# Tuning an antibody against ribosomal protein bL17

The target is bacterial large ribosomal subunit protein bL17: MRHRNSGRRFDMDSTQRKAMFRNLVTSLVLHGSIRTTEERAKELRKVADRLVTIGKSAPSIEGLEGEALAKAKALRVNAIRRARQVLMDGEAVNVLFREVAPRLQTRAGGYTRVIKAGLRPGDSARMAVIQLVEAVEG

The starting antibody Fv, numbered sequentially along each chain: VH: QVQLVQSGAEVKKPGASVKVSCKASGYYSKKGDIHWVRQAPGQRPEWMGWIIVYDGETKYSQKFQDRVNLTRDTSASTVFMELINLRFEDTAIYYCIRGVFGGPWGQGTLVTVSS VL: EIVLTQSPLSLPVTLGQPASISCRSSQDLVDDDGNSWLNWFQQRPGQSPRRLIYKASNRDSGVPDRFSGSGSGTDFTLRISRVEAEDIGVYYCMQHFELSLTFGQGTRLEIK

Here is the predicted structure of the unmutated complex.
């Protein structure tokens, strides 16, 4: 990111930072667990939680007819459009709606966990692993 | 839903190496991360290292970093733990563990180092 | 390194009576969300460890109601409300607050 005293700084502009977080959240959705700096992992949680919420907002259309079916289809199209604004990879969009969101439907929030992973050699950056949680913890 | 099946028991001589496999099956079998621990007779489990299945990133215990190597074969949903230059004190049951929340565990692989 | 210290190391109990096992951590295990990343495992003779409790107080699927976990931060307790013969074995606490896992020494539970 940038100099530790200034938060998210002069060594990365807002466009570069946005692209970085889109890449990170895409990786997280595709792979379930990624390693990054602790600061980035904490910021990534916000993006990931919002994305999972978007995925969960897409209702099942099974068994619906008439007006209810039309409303459900519109909600699904809108959710997919919103997810595509963040995710850079069509496979990641498919994984979100087919695998991640369905498995987290019964969970109200907190879809990720950040684990401290020690210091990176060289610059001593604080590292972490961020993981998607499973809906059934056990 | 994820199950971890390890390769069978092995008997090795001091100075040899061993490679234990851990195959994941079920939902998410090609994703996530795997820990390795070992448990010598009568002892607590001891952490050896960790690997991300997709890209093979690892972190090793300082005690084992010079002798342990974790690898994976993503196409086979399998992770491998290799321990080289075996000693008698390496006799233990070796376990793989799915990363989130510390489980599930594989069934364990007994490695016996004897002359 | 996070050190976990269990007490007692040997715990003889009478069938039907309660049992309690302590685990003390050298460091605070509470994350930014308020979760304490301390798990409890049971290892029956000749078997691999089985998770009983995760995140200090959450009972794993299929674990009987007589098992409960409590505590936060650095001090944790596993309680068995009524000990049964099948509960014989060694009990470990484990921290997953950091990537490197560490375990307590174990508490051997035996019937008097």
């Amino acid at each position: 990111m940038r100099h530790r005293n200034s938060g998210r700084r002069f060594d990365m502009d807002s466009t570069q930072r946005k692209a970085m977080f889109r890449n990170l959240v895409t990786s997280l959705v595709l792979h379930g667990s990624i390693r990054t700096t602790e600061e980035r992992a904490k910021e990534l949680r916000k993006v990931a939680d919002r994305l999972v919420t978007i995925g969960k907002s897409a209702p099942s259309i099974e068994g619906l007819e008439g007006e209810a079916l039309a409303k459900a289809k519109a909600l699904r199209v809108n959710a997919i459009r919103r997810a595509r604004q963040v995710l850079m990879d069509g496979e990641a969009v498919n994984v979100l709606f087919r695998e991640v969101a369905p498995r987290l439907q019964t969970r109200a929030g907190g879809y990720t966990r950040v684990i401290k992973a020690g210091l990176r050699p060289g610059d001593s950056a604080r590292m972490a692993v961020i993981q998607l949680v499973e809906a059934v913890e056990g | 839903q994820v199950q971890l099946v390890q390769s069978g028991a092995e008997v090795k001589k001091p100075g040899a190496s061993v490679k234990v496999s851990c195959k994941a099956s079920g939902y998410y079998s090609k994703k996530g991360d795997i820990h390795w621990v070992r448990q010598a007779p009568g002892q607590r489990p001891e952490w050896m290292g960790w690997i991300i299945v997709y890209d093979g990133e690892t972190k090793y215990s300082q005690k084992f970093q010079d002798r342990v190597n974790l690898t994976r074969d993503t196409s086979a949903s399998t992770v491998f733990m290799e321990l080289i230059n075996l000693r008698f004190e390496d006799t233990a049951i070796y376990y793989c563990i799915r990363g989130v929340f510390g489980g599930p565990w594989g069934q364990g692989t007994l490695v016996t180092v004897s002359s | 390194e996070i050190v976990l210290t269990q007490s007692p190391l040997s715990l003889p109990v009478t069938l039907g009576q309660p049992a309690s096992i302590s685990c003390r951590s050298s460091q605070d295990l509470v994350d930014d969300d308020g979760n304490s990343w301390l798990n409890w495992f049971q290892q029956r003779p000749g078997q691999s460890p089985r998770r009983l409790i995760y995140k200090a107080s959450n009972r794993d699927s299929g674990v009987p109601d007589r098992f409960s976990g409590s505590g936060s931060g650095t001090d944790f307790t596993l309680r068995i409300s009524r000990v049964e013969a099948e509960d014989i074995g060694v009990y470990y606490c484990m921290q997953h607050f950091e990537l490197s896992l560490t375990f307590g020494q174990g508490t051997r539970l035996e019937i008097k």

All structures and binding effects here are computed, and would need experiments to confirm them.

## Trial 1: Heavy E57Y

Heavy E57, in CDR-H2, only grazes target R35. Would a tyrosine here loosen the antibody's grip?

Result: No, the predicted grip tightens, and this variant becomes the incumbent, the design to build on. Heavy Y57 and I52 both now rest against target R35. An aromatic ring probably offers arginine's flat end a broader surface than glutamate does.

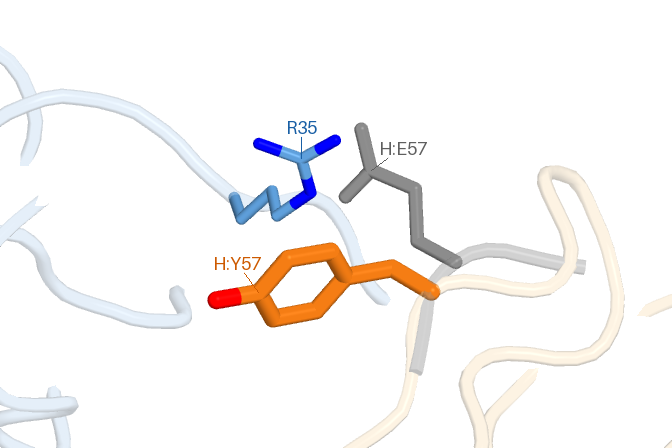
Heavy E57Y beside target R35, with the old side chain gray, the new one orange and the target blue. Each close-up shows one of several predicted models, with close polar atoms joined by dashes; the discussion ignores those that don't recur across predictions.

## Trial 2: Light W37R

Light W37, in CDR-L1, lies against target R113. An arginine in its place: keep or toss?

Result: Toss; predicted binding worsens. Light R37 hydrogen-bonds to the backbone of target V114, but the ring's packing is gone, as is light H96's backbone bond to target R113. Placing one positive charge near another probably adds to the cost.

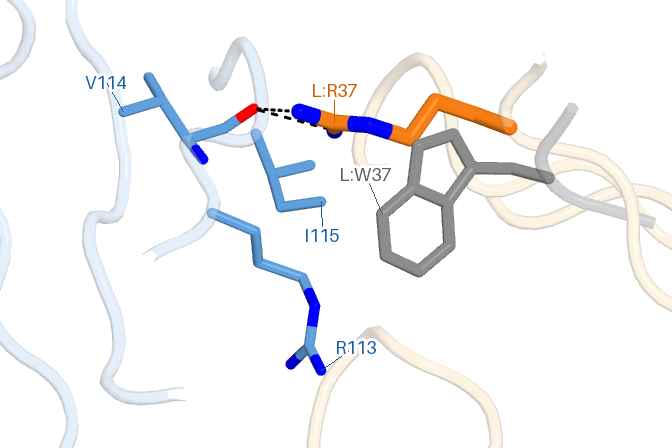
Light W37R with target R113, V114 and I115.

## Trial 3: Heavy Y57Q, K59Y and G99W

In CDR-H2, heavy Y57 covers target R35, and heavy K59 hydrogen-bonds to target A117's backbone. Heavy G99, in CDR-H3, has no lasting contact. Would you expect these substitutions to help?

Result: No, they are predicted to hinder binding badly. Heavy Q57 still meets target R35, heavy Y59 reaches target V129, and heavy W99 brushes target E134. The antibody shifts, however, losing CDR-H1 contacts with target L30, H31 and E99. The lost ring or the added bulk could be responsible.

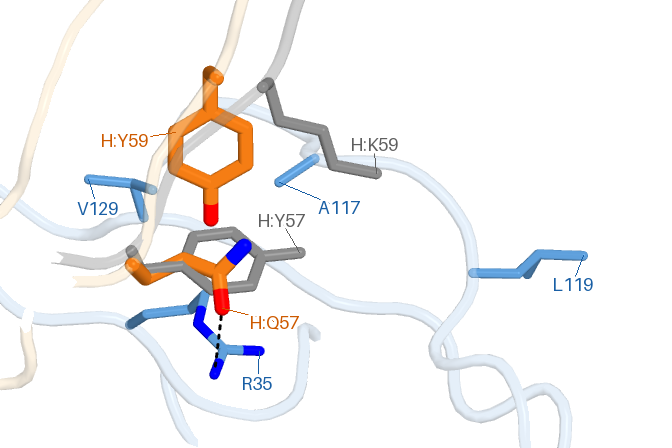
Heavy K59Y and Y57Q with target R35, A117, L119 and V129.

## Trial 4: Heavy Y28W, light S61T and light F97T

In the incumbent, neither heavy Y28 (CDR-H1) nor light S61 (CDR-L2) holds a steady contact, while the backbone of light F97 (CDR-L3) hydrogen-bonds to target R113. Would this variant lose grip?

Result: No, its modelled grip is about the same, and the incumbent stays. Heavy W28 settles against target G32 and E134, while both threonines only skim the surface. Gains and losses may cancel, or all may be minor.

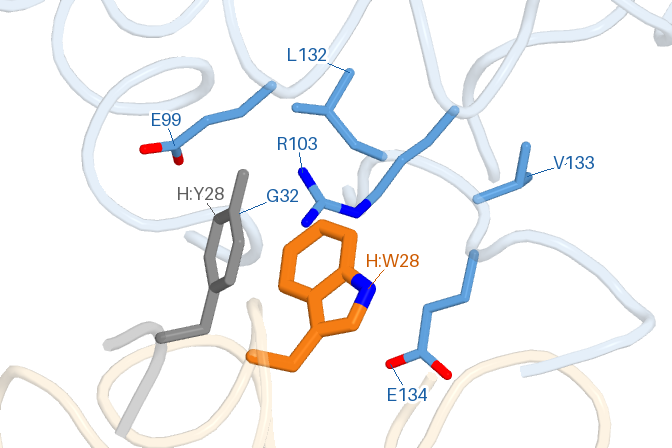
Heavy Y28W with nearby target residues, including G32, R103 and E134.

## Trial 5: Light F97Y

This substitution adds a hydroxyl to light F97, whose bond to target R113 comes from its backbone. Keep or toss?

Result: Either; predicted binding hardly changes, so the incumbent remains. Light Y97 only brushes target R113, I115 and K116, suggesting that this side chain contributes little.

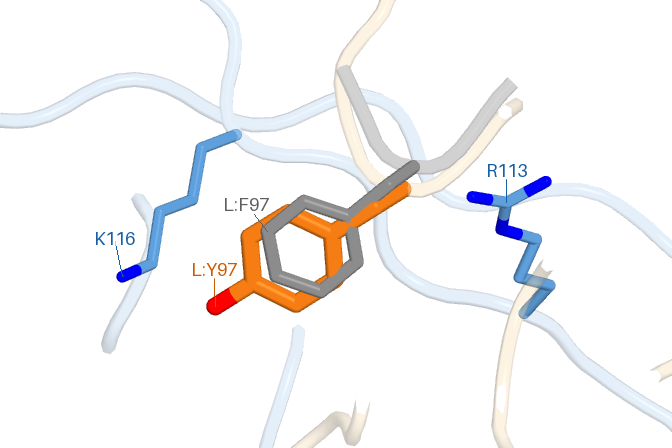
Light F97Y with target R113 and K116.

## Trial 6: Heavy Y57T

The ring of heavy Y57 lies on target R35. Would you expect a compact threonine to help?

Result: No, it is expected to hinder engagement. Heavy T57 still touches target R35, but heavy I52 trades that residue for target I34. Light L99 gains contacts without making up the difference. Threonine probably covers too little of the arginine.

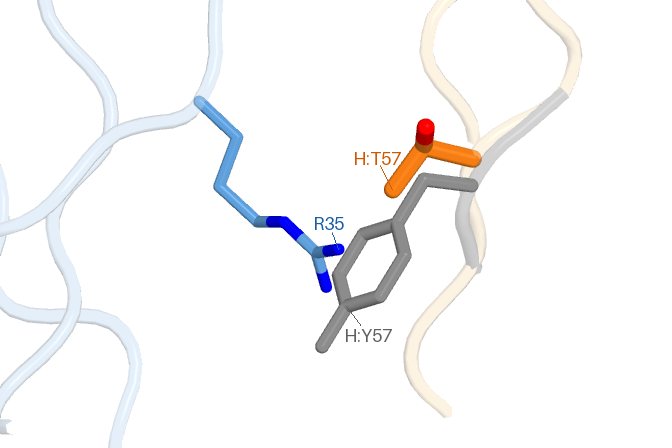
Heavy Y57T beside target R35.

## Trial 7: Heavy Y27F, light D33G and light L99S

Heavy Y27 (CDR-H1) leans on target E99, light D33 (CDR-L1) forms a salt bridge with target R45, and light L99 (CDR-L3) grazes target I115 and K116. Would changing all three cost grip?

Result: Yes, the predicted grip loosens. Heavy F27 meets target E99 and R103, and light S99 remains a glancing contact. Light G33 cannot form the salt bridge, a plausible cause that this trial does not isolate.

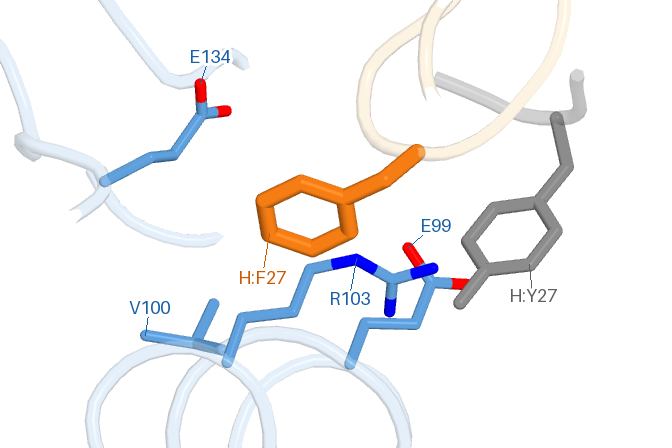
Heavy Y27F with target E99, V100, R103 and E134, the old binder overlaid on the new pose.

## Trial 8: Heavy Y28E, Y54N and Y57E

Heavy Y28 has no stable partner, while in CDR-H2 heavy Y54 and Y57 rest on target H31 and R35, respectively. Three rings swapped for polar groups: keep or toss?

Result: Toss; computed binding is far worse. Heavy E28 forms a salt bridge with target R103, though close to negative target E99. Heavy N54 hydrogen-bonds to target H31, and heavy E57 pairs with target R35. Polar groups must shed water to make such bonds, which may leave them poor replacements for aromatic packing.

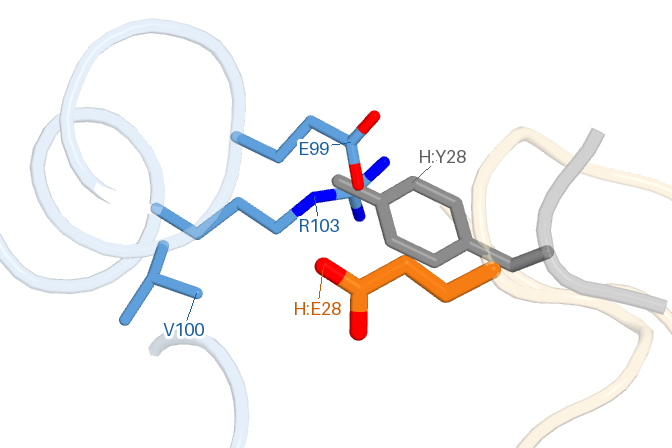
Heavy Y28E with target E99, V100 and R103.

## Trial 9: Heavy I52L

Heavy I52, in CDR-H2, touches target R35. Would you expect leucine, the same size but differently branched, to help?

Result: Yes, it is predicted to help, and this becomes the incumbent. Heavy L52 spans target S33, I34 and R35, and heavy Y54 gains a hydrogen bond to target R35's backbone. Branching farther out seems to fit this strand better.

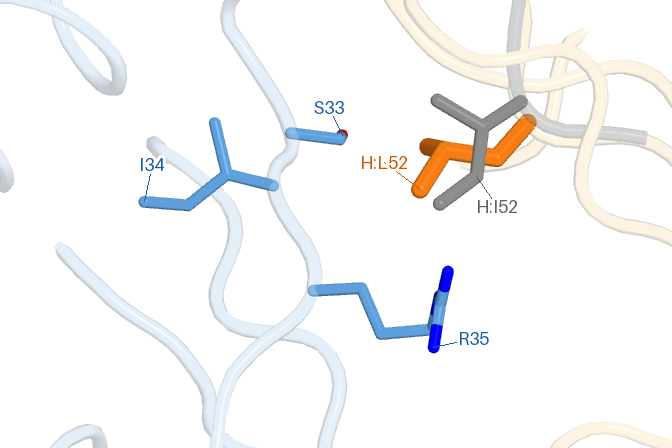
Heavy I52L with target S33, I34 and R35.

## Trial 10: Heavy K31L, heavy Y57F and light H96D

Heavy K31 (CDR-H1) touches target L30 and H31 and forms a salt bridge with target E99. Heavy Y57 covers target R35, and the backbone of light H96 (CDR-L3) bonds to target R113. Would this variant lose grip?

Result: No, the modelled grip tightens, and all three substitutions join the incumbent. Heavy F57 and light D96 preserve the old contacts, heavy L31 has no lasting partner, and heavy D33 gains a hydrogen bond to target S33. A negative charge near target R113 may help, but no single substitution can take the credit.

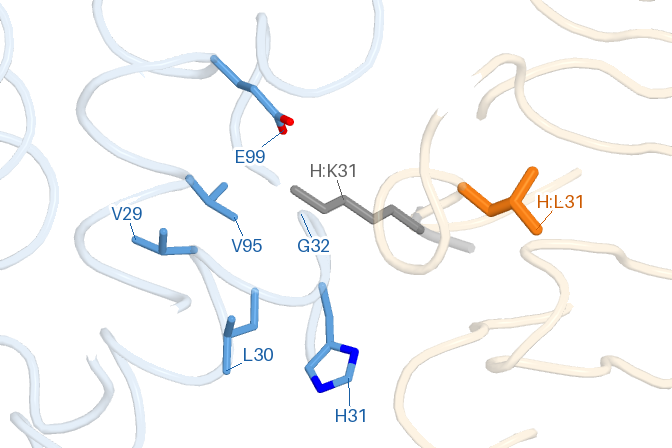
Heavy K31L with nearby target residues, including L30, H31 and E99.

## Trial 11: Heavy D33S, heavy P104S and light D32Y

Heavy D33 (CDR-H1) hydrogen-bonds to target S33 and Q131, heavy P104 (CDR-H3) skims target V136, and light D32 (CDR-L1) forms a salt bridge with target K42. Keep these substitutions or toss them?

Result: Toss; predicted binding falls sharply. Heavy S33 retains only the bond to target Q131, and heavy S104 makes no steady contact. Light Y32 lies against target K42 and hydrogen-bonds to target R45. Removing two acids facing this positively charged target is the likely cost.

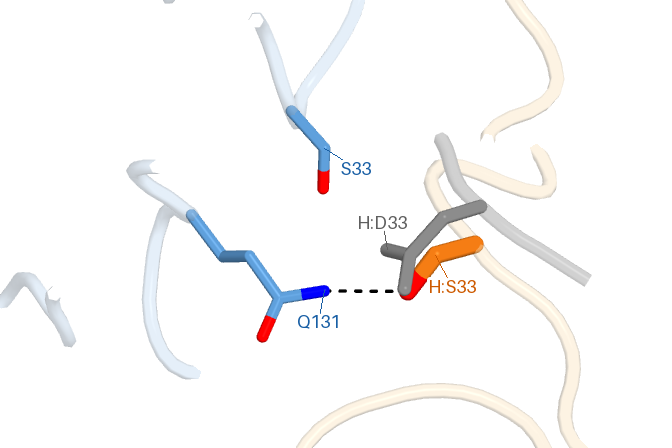
Heavy D33S with target S33 and Q131.

## Trial 12: Heavy Y54N, F57D and G99S

Heavy Y54 rests on target H31 and I34, heavy F57 covers target R35, and heavy G99's backbone now bonds to target Q131. Would you expect this polar trio to help?

Result: No, it hinders modelled engagement. Heavy N54 hydrogen-bonds to target H31 and heavy D57 forms a salt bridge with target R35, while heavy S99 merely grazes target Q131. Losing the rings or the backbone bond may outweigh the new pairings.

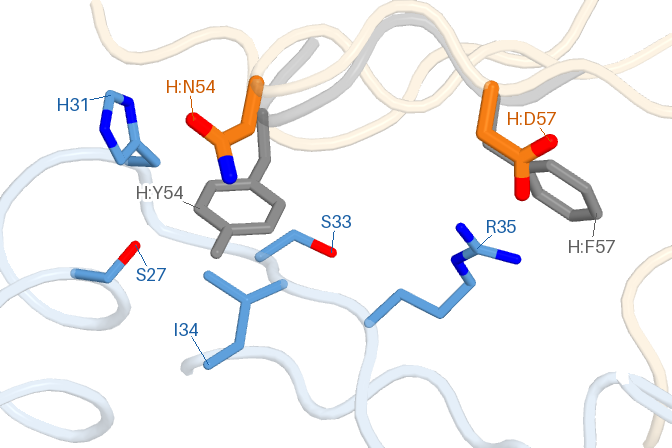
Heavy Y54N and F57D with target S27, H31, S33, I34 and R35.

## Trial 13: Heavy F57P, heavy G103M and light D96Y

Heavy F57 sits on target R35, heavy G103 (CDR-H3) has no regular contact, and light D96's backbone bonds to target R113. Would this variant lose grip?

Result: Yes, its computed grip loosens. Heavy P57 still touches target R35, heavy M103 finds no partner, and light Y96 adds contacts with target I115 and Q131. The antibody moves, and heavy D55 loses its salt bridge to target R35. Proline may distort CDR-H2, though the cause is not isolated.

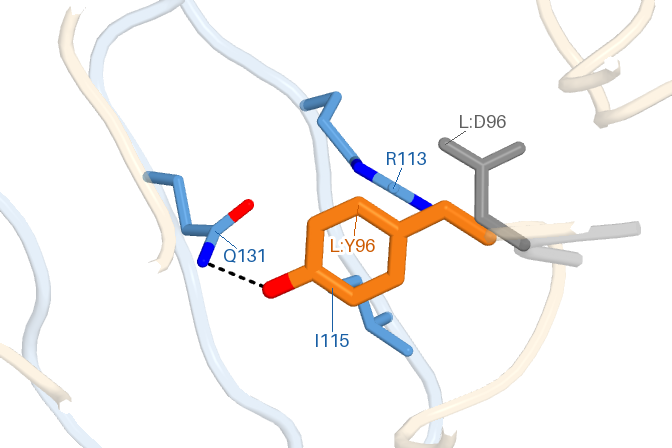
Light D96Y with target R113, I115 and Q131.

## Trial 14: Heavy D33F, R98L and V100I

Heavy D33 bonds to target S33 and Q131. In CDR-H3, heavy R98 lacks a stable target contact, and heavy V100 nestles against target Q131 and V133. A more hydrophobic set: keep or toss?

Result: Toss; predicted binding worsens. Heavy I100 reaches target R113, I115 and Q131, while heavy F33 takes over target V129 from heavy W50. The extra packing may not repay the aspartate's lost hydrogen bonds.

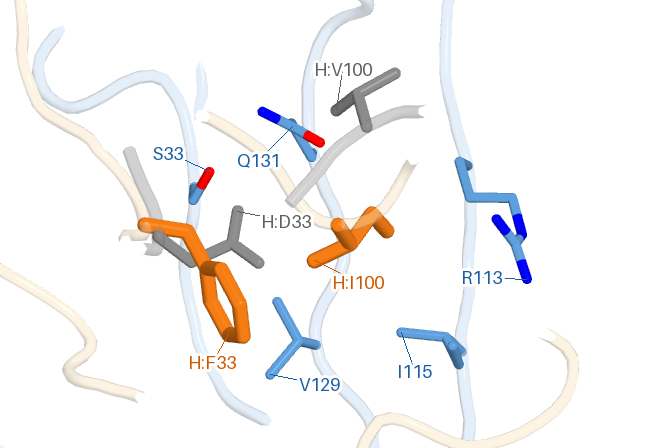
Heavy V100I and D33F with target S33, R113, I115, V129 and Q131, the old binder overlaid on the new pose.

## What bL17 wants from a binder

The best design, from trial 10, carries heavy K31L, I52L and E57F with light H96D, and is predicted to bind far better than the start.

Its sequence: VH: QVQLVQSGAEVKKPGASVKVSCKASGYYSKLGDIHWVRQAPGQRPEWMGWILVYDGFTKYSQKFQDRVNLTRDTSASTVFMELINLRFEDTAIYYCIRGVFGGPWGQGTLVTVSS VL: EIVLTQSPLSLPVTLGQPASISCRSSQDLVDDDGNSWLNWFQQRPGQSPRRLIYKASNRDSGVPDRFSGSGSGTDFTLRISRVEAEDIGVYYCMQDFELSLTFGQGTRLEIK

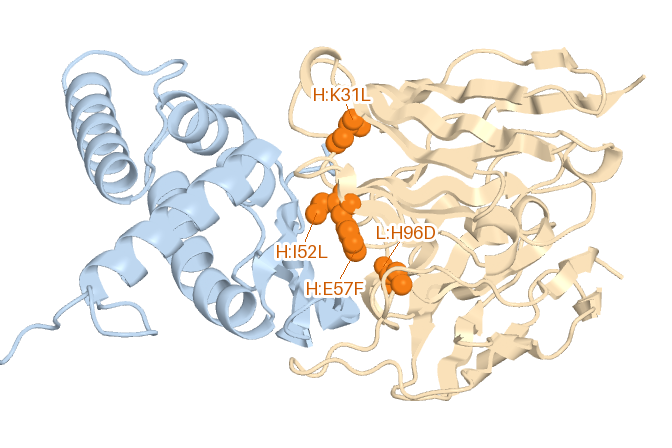
The final complex, with the target pale blue, the binder pale orange and the substituted side chains as orange spheres.

The predictions most clearly favor close packing along target S33 to R35, with leucine at heavy 52 and an aromatic ring at heavy 57. They also prefer tryptophan to arginine at light 37, against target R113. Heavy W50, V100 and F101 and light L99 supply further packing around target V129 to V133.

More tentatively, since the evidence comes from combined substitutions, they favor tyrosine at heavy 54, aspartate at heavy 33 for target S33 and Q131, and aspartates at light 32 and 33 for target K42 and R45. They argue against removing those acids, and against trading the CDR-H2 rings for smaller or charged side chains, even when a new salt bridge appears.